Substitutions in a minibinder against a YceI-like protein

The starting design was a 69-residue minibinder that lay against its target mainly through a long loop near its C-terminus, with a few additional contacts from an earlier loop and its helices. The target was a lipid/polyisoprenoid-binding YceI-like domain-containing protein from Bacteroidota. All structures and changes in binding described here came from computation, and none from measurement.

Target sequence: MGYKKNHMKVRQPLAASLVIISLALAGNWNVDAVNAKINFSVKGPFGTVHGNFSGLKATIRFSENDLPGSSVSASIEAKTVSTGIGLRNRDLRKKEIWLNTDKYPLITFHSRKIEKAGTGYKALGDLTLKGTTRPVEISFTFNAKGDAGLFKGQFNIKRADYNVGNEGGSVGSIITIMLEVPVKK

Starting binder sequence: MTYEKFLELFSKIFDENGESIDDLTDKELRKVWRPMKDSTPEEHNKTIRELFKNDAYIFIISDDAPDDD

Predicted complex (target, then binder):
């Protein structure tokens, strides 16, 4: 009788668990994948070509007051590539020289460190594209309004580092990636 | 060259490379043709074959290309 009452009085583990759960969720943001923009550009032989991916799935922890506890894990399906030209989209998906999306279905990013950089932030992490993983730095800003927020990011990659297309020639070596990721608490 | 002659030559080079222009719309094909409409057949073929040799042919249409609506 008294021992059970004393055990019930020592329910502080439940309160500690509640605090741990609350702290674990403090920096969580829910991604609005429908309105996310994952855009890229590359120079073609006759000018710039723009494209995009869709279907972002991401786990984002971000608090400017806890950058060491902040992290990003994100994926997209490579087959969602769209450049507005049907032939190009098909060949980007299917050809081994391009994305070969049946063999390499996912493009992923996992942050290792998020840090302050100037008036914004950068996420240092690993990008996997076409089965090759390389370190990248994604520069980004975050603007919150109430329970909503917007991540805006940008970075470049060398397509040869990921074996995407031939080196040299008429297609530019640098792909510029531009990200707009709306989020909610 | 006329648009019809362009289609003949352009399609033949695509076929030679295991591709088909049927995957391009008429609007897209005209975007390729208009900058080349004063080209000779020889100039056209040299340009397009070079794009295939360099695996650049899928980037022949760019967002900076003239849009002659």
């Amino acid at each position: 009788m008294g021992y059970k009452k004393n055990h019930m009085k020592v329910r502080q583990p439940l309160a500690a668990s509640l605090v741990i759960i609350s702290l674990a969720l403090a920096g969580n943001w829910n991604v609005d994948a429908v309105n996310a923009k994952i855009n890229f550009s590359v120079k073609g032989p006759f000018g710039t070509v723009h494209g995009n991916f869709s279907g972002l799935k991401a786990t984002i922890r971000f608090s400017e007051n806890d950058l060491p506890g902040s992290s990003v894990s994100a994926s997209i399906e490579a087959k969602t590539v769209s450049t507005g030209i049907g032939l190009r989209n098909r060949d980007l998906r299917k050809k081994e020289i391009w994305l070969n999306t049946d063999k390499y279905p996912l493009i992923t990013f996992h942050s290792r460190k998020i840090e302050k950089a100037g008036t914004g932030y950068k996420a240092l992490g690993d990008l996997t594209l076409k089965g090759t993983t390389r370190p990248v730095e994604i520069s980004f800003t975050f603007n919150a309004k109430g329970d909503a927020g917007l991540f805006k990011g940008q970075f470049n990659i060398k397509r040869a580092d990921y074996n995407v297309g031939n080196e040299g020639g008429s297609v530019g070596s640098i792909i510029t990636i531009m990200l707009e990721v709306p989020v909610k608490k | 060259m006329t648009y019809e002659k362009f289609l003949e030559l352009f399609s033949k080079i695509f076929d030679e490379n295991g591709e088909s222009i049927d995957d391009l719309t008429d609007k897209e094909l005209r975007k390729v043709w208009r900058p080349m409409k004063d080209s000779t057949p020889e100039e056209h073929n040299k340009t397009i074959r070079e794009l295939f040799k360099n695996d650049a042919y899928i980037f022949i249409i760019s967002d900076d290309a003239p849009d002659d609506d």

The binder's Ile58 and Phe59 sat against a largely nonpolar patch that included the target's Val42, Val49, Leu92, Trp98 and Val171. Binder residues 62 to 64 ran along the target strand carrying Gly47, Thr48 and His50, while the binder's Glu19 and Asp23 paired with the target's Lys95 and Arg90, respectively. Every substitution below was made in the binder, and each variant was compared with the reference, meaning the best design up to that point.

The first variant was Ile58Asn. The isoleucine had rested against the target's Arg88, Asp91, Leu92 and Trp98, with a backbone hydrogen bond to Arg88. Predicted affinity was far lower. Asparagine kept the backbone bond and added a hydrogen bond to Asp91, but no longer reached Leu92 or Trp98, and the binder's Asp23 came off the target's Leu87. The added polar bond was probably poor compensation for the lost hydrophobic packing.

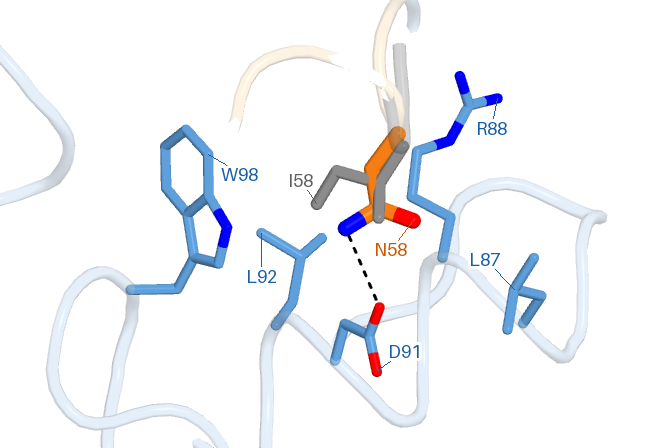
Ile58Asn beside the target's Leu87, Arg88, Asp91, Leu92 and Trp98, with the old side chain in gray, the new one in orange and target residues in blue. Dashes in these pictures mark polar contacts in a single prediction; the text counts only contacts that most of the models share.

Asp55Gly removed a loop side chain that had touched the target's Ile97 and hydrogen-bonded to its Asn166. The result was a large predicted loss, and the variant could not be placed on the target with confidence. Glycine offers no side chain to lay against Ile97 and makes a backbone more flexible, so it may have loosened the stretch leading into the main hydrophobic contacts.

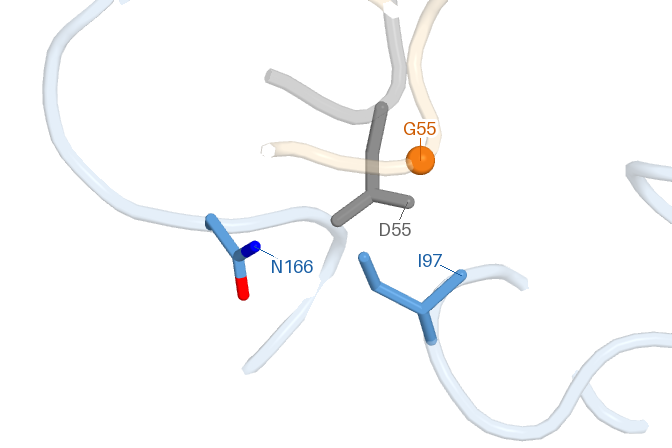
Asp55Gly with the target's Ile97 and Asn166.

Asp67Glu lengthened an acidic residue near the C-terminus that had no consistent contact with the target. It was predicted to be neutral, and the reference stayed as it was. Glutamate found no lasting partner either, as might be expected when the same charge is kept away from the interface.

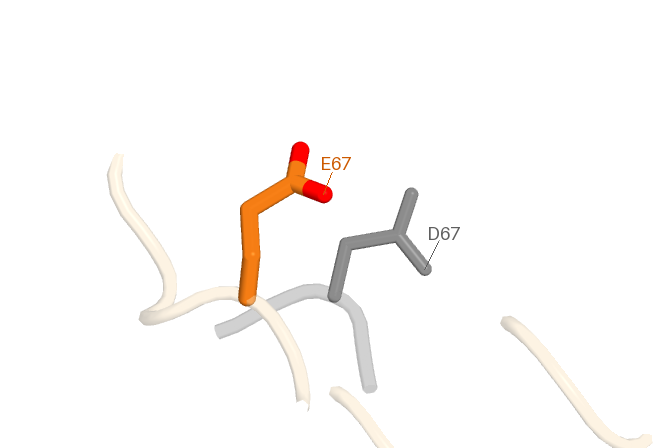
Asp67Glu, with no target residue near enough to show.

Ile58Glu returned to the isoleucine that lay against the target's Arg88, Asp91, Leu92 and Trp98. This variant ranked far lower and had no reliable bound arrangement. A carboxylate here would have to shed water beside nonpolar side chains and sit close to the negative Asp91. Together with the asparagine result, this suggested that the site needs a hydrophobic group, despite the arginine nearby.

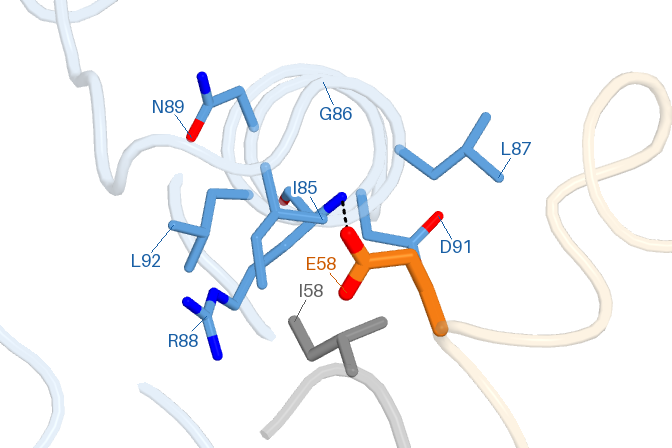
Ile58Glu among the target's Ile85, Gly86, Leu87, Arg88, Asn89, Asp91 and Leu92.

Next door, Tyr57Ile replaced a tyrosine that hydrogen-bonded to the target's Asp91. The substitution was predicted to be deleterious. Isoleucine made no persistent contact, and the binder's Glu19 also moved away from the target's Asp91 and lost its salt bridge to Lys95. A short, branched side chain probably could not span the gap that the aromatic ring had covered.

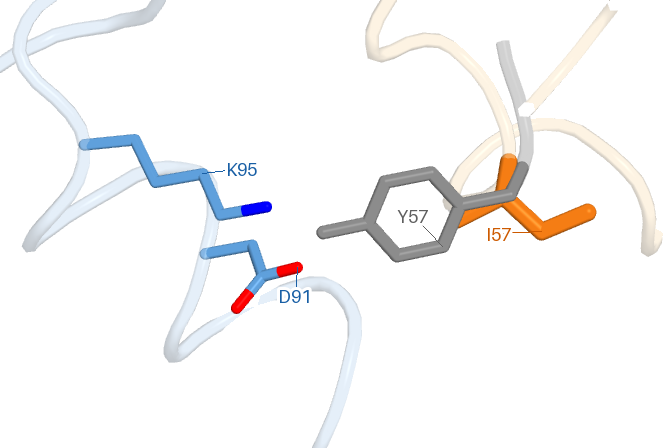
Tyr57Ile with the target's Asp91 and Lys95.

Glu19Gln took the charge off a residue that formed a salt bridge with the target's Lys95 but also lay near the like-charged Asp91. Predicted affinity fell sharply, and the modelled placement became uncertain. Since glutamine is nearly the same size as glutamate, the charge itself seemed to matter, with attraction to Lys95 likely outweighing any repulsion from Asp91.

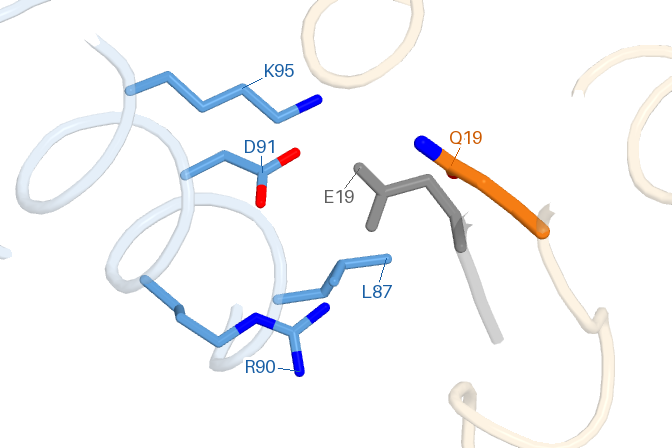
Glu19Gln with the target's Leu87, Arg90, Asp91 and Lys95.

Ile60Met altered a loop residue that leaned on the target's Phe46. It gave a predicted gain and became the new reference. Methionine touched the same phenylalanine, so no new partner accounted for the difference. Its longer, flexible, unbranched side chain may simply have fitted the aromatic ring more closely.

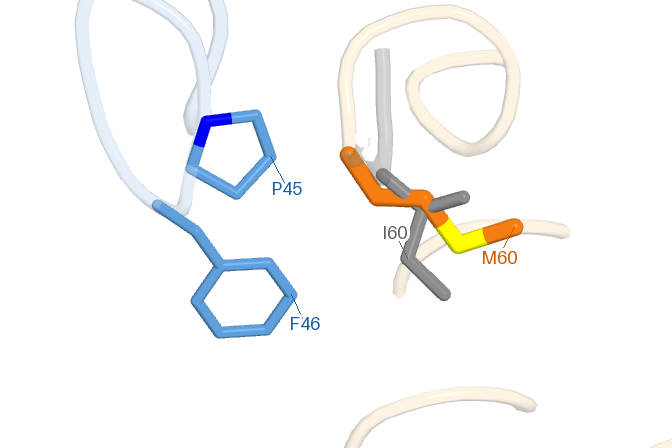
Ile60Met beside the target's Pro45 and Phe46.

On that Met60 background, Asp64Asn changed an aspartate that touched the target's Thr48 and hydrogen-bonded to its backbone. It was predicted to be strongly deleterious, with no dependable model of the complex. Asparagine has almost the same shape but is uncharged and a weaker hydrogen-bond acceptor, which may have undermined the hold on the target strand.

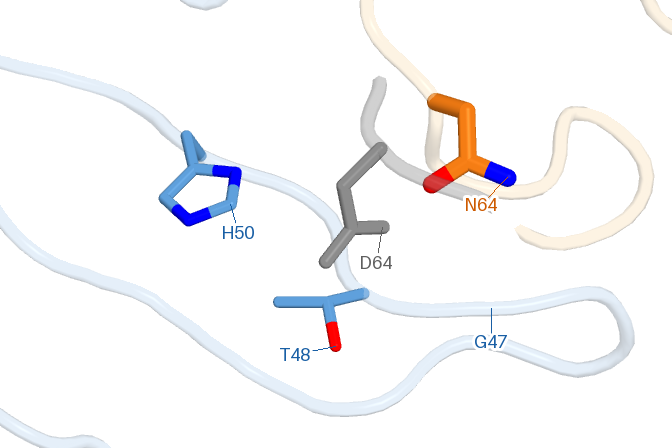
Asp64Asn, with the variant laid onto the earlier design's pose, near the target's Gly47, Thr48 and His50.

Further along the tail, Pro66Asp replaced a proline that had no regular partner on the target. Predicted affinity was essentially unchanged, and the substitution was not kept. The aspartate also stayed free of the target. A contact between the binder's Pro35 and the target's Phe46 disappeared, apparently at little cost.

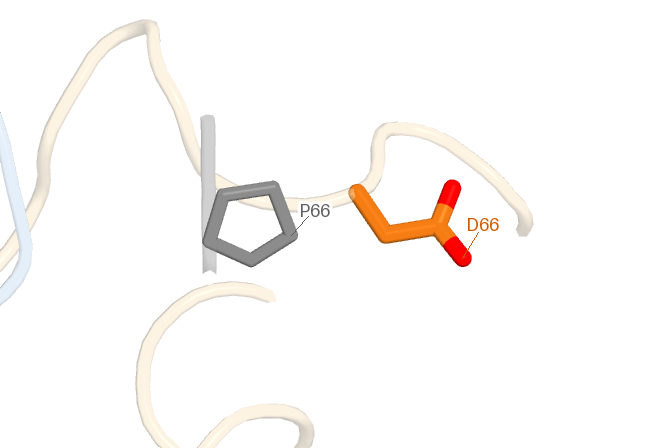
Pro66Asp, with the old binder laid onto the new pose and no target residue close enough to draw.

Ser62His put a ring in place of a small residue that lay against the target's Gly47 and hydrogen-bonded to the backbone of Phe46. It ranked much lower than the reference. Histidine preserved both interactions and added packing against Phe46, but contacts shifted elsewhere. The binder's Asn54 gained a hydrogen bond to the target's Asn166 and its Asp55 gained a salt bridge to Lys95, while its Tyr57 lost a hydrogen bond to Lys95 and its Phe59 left Arg88. The extra bulk may have pushed the whole loop into a poorer fit.

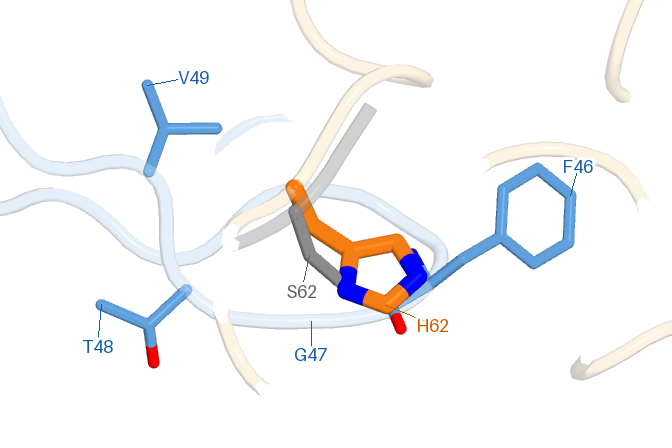
Ser62His against the target's Phe46, Gly47, Thr48 and Val49.

Asp63Lys reversed the charge of a residue that paired backbone to backbone with the target's Thr48 and hydrogen-bonded to the backbone of His50. The predicted loss was large, and no convincing bound structure emerged. Lysine could in principle make the same main-chain pairing, so the side chain was the likely cause. A long, positive group cannot accept hydrogen bonds as a short carboxylate does.

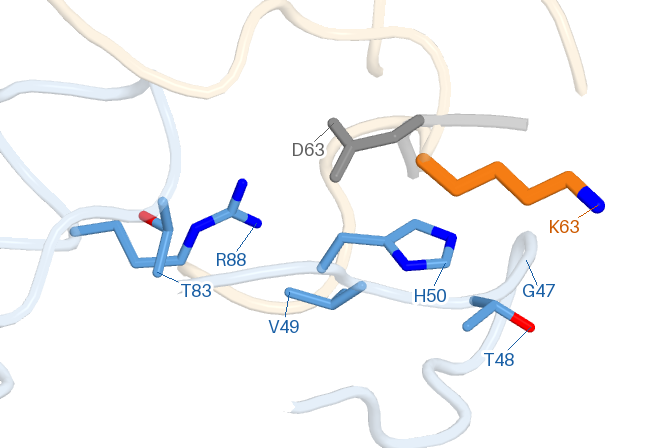
Asp63Lys with the target's Gly47, Thr48, Val49, His50, Thr83 and Arg88.

His44Phe lay in the binder's third helix, where the histidine had no sustained contact with the target. It was predicted to be beneficial and was carried forward with Met60. Phenylalanine did not engage the target either, so the contacts left this result unexplained. Better packing within the binder was one possibility.

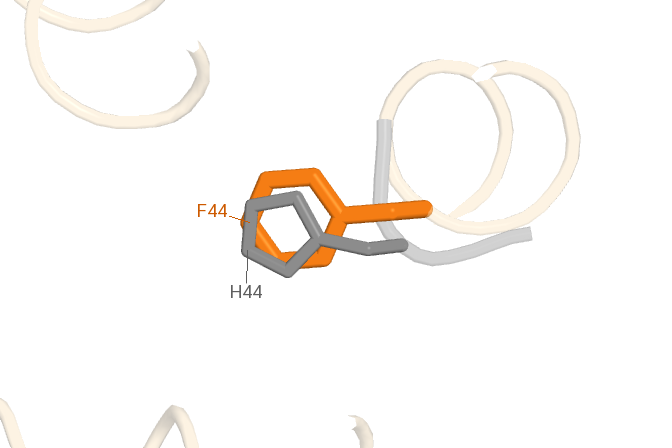
His44Phe, with no target residue within drawing range.

Pro35Val changed a proline in the binder's second helix that, in the current reference, made no stable contact with the target. This variant ranked higher, and Val35 joined Phe44 and Met60 in the reference. The valine settled against the target's Phe46, adding nonpolar surface around the ring that the binder's Met60 already touched. Restoring the backbone NH that proline lacks may also have steadied the helix.

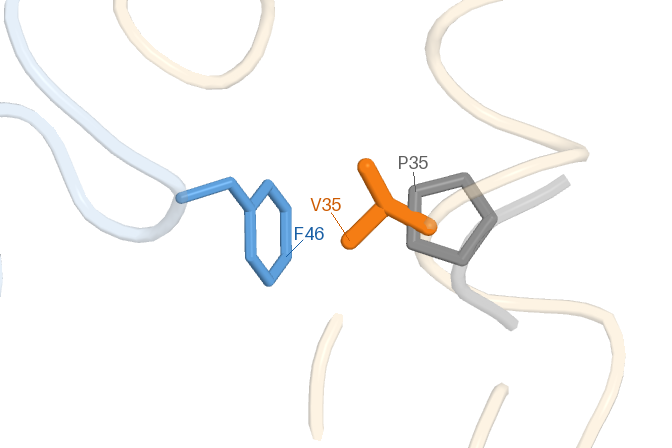
Pro35Val next to the target's Phe46.

Tyr57Trp revisited the tyrosine, which by then hydrogen-bonded to both Asp91 and Lys95 of the target. The prediction was neutral, so tyrosine remained. Tryptophan gave up those bonds and instead lay against the target's Leu87 and Asp91. Read alongside the isoleucine variant, this suggested that a large aromatic residue can serve here through either polar bonds or packing.

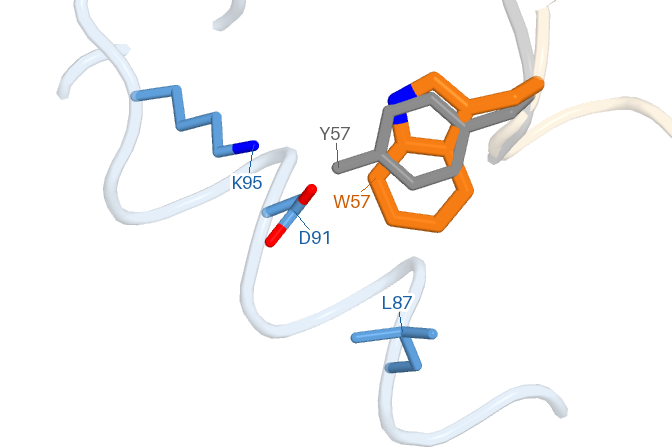
Tyr57Trp with the target's Leu87, Asp91 and Lys95.

Asp55Glu extended the aspartate that touched the target's Ile97 and hydrogen-bonded to Asn166. It ranked about level with the reference and was not adopted. Glutamate held on to Ile97 and traded the Asn166 bond for a salt bridge to Lys95. Compared with glycine, both acidic residues supplied packing and a polar link, which may have mattered more than the particular partner.

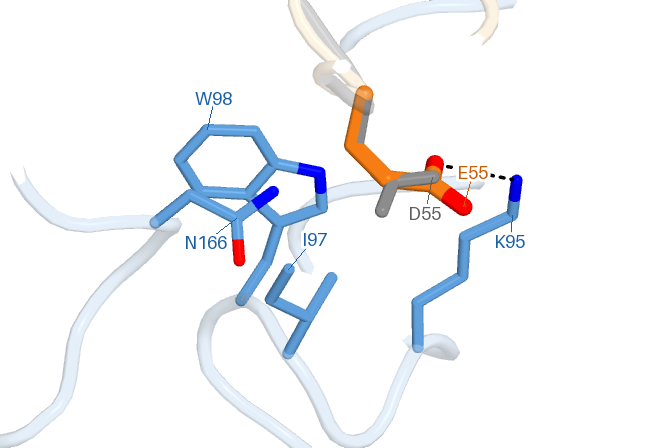
Asp55Glu with the target's Lys95, Ile97, Trp98 and Asn166.

Asp63Pro replaced the aspartate that paired with the backbone of the target's Thr48, rested against His50 and hydrogen-bonded to both its side chain and backbone. Predicted affinity dropped steeply. Proline had no lasting contact with the target, and the binder's Asp64 lost its bond to the Thr48 backbone, although Ser62 picked one up. Like lysine, proline lacks the carboxylate, and its missing backbone NH probably disrupted the strand pairing as well.

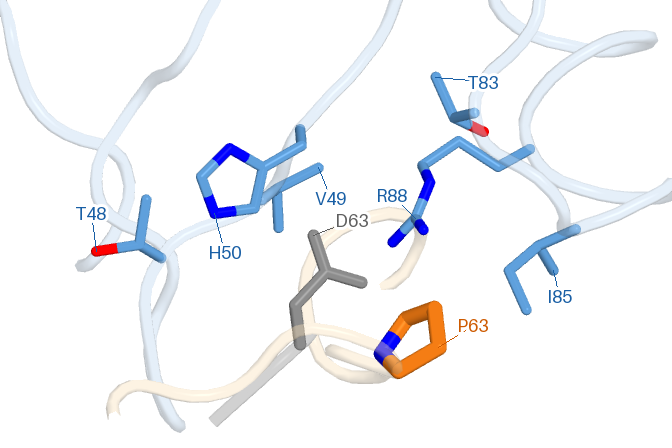
Asp63Pro with the target's Thr48, Val49, His50, Thr83, Ile85 and Arg88.

The best design overall was Pro35Val/His44Phe/Ile60Met. It ranked far higher than the starting design, and its interface was predicted with confidence.

Final binder sequence: MTYEKFLELFSKIFDENGESIDDLTDKELRKVWRVMKDSTPEEFNKTIRELFKNDAYIFMISDDAPDDD

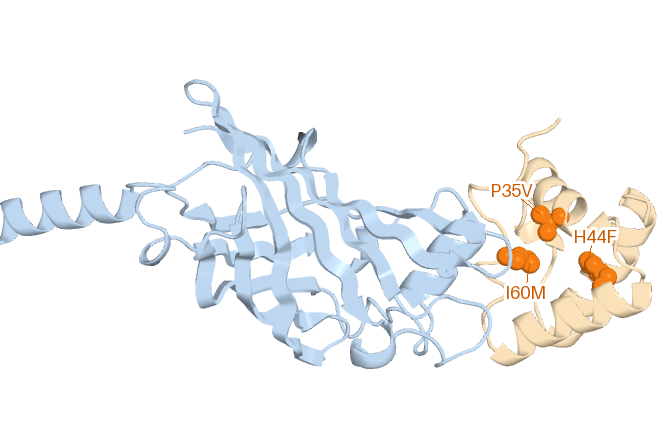
The whole final complex, with the target in pale blue, the binder in pale orange and the side chains that differ from the start as orange spheres.

Against this target, the predictions favored a hydrophobic center held by precisely placed polar groups. Binder position 58 needed a nonpolar side chain reaching the target's Leu92 and Trp98, beside Phe59, which was never varied but contacted much of the same patch. The target's Phe46 offered room for improvement and ended up surrounded by the binder's Val35, Met36, Leu51 and Met60. Phenylalanine was also preferred at binder position 44, for reasons not evident at the interface.

Around that center, the predictions favored a small serine at binder position 62 and aspartates at 63 and 64 along the target strand, a negative charge at 19 facing the target's Lys95 and Arg90, either acidic residue at 55, and a large aromatic at 57. Tail positions 66 and 67 were indifferent to the changes tried. The things to avoid were polar or charged groups at 58, glycine at 55, a short aliphatic residue at 57, bulk at 62, lysine or proline at 63, and neutral amides in place of the acids at 19 and 64.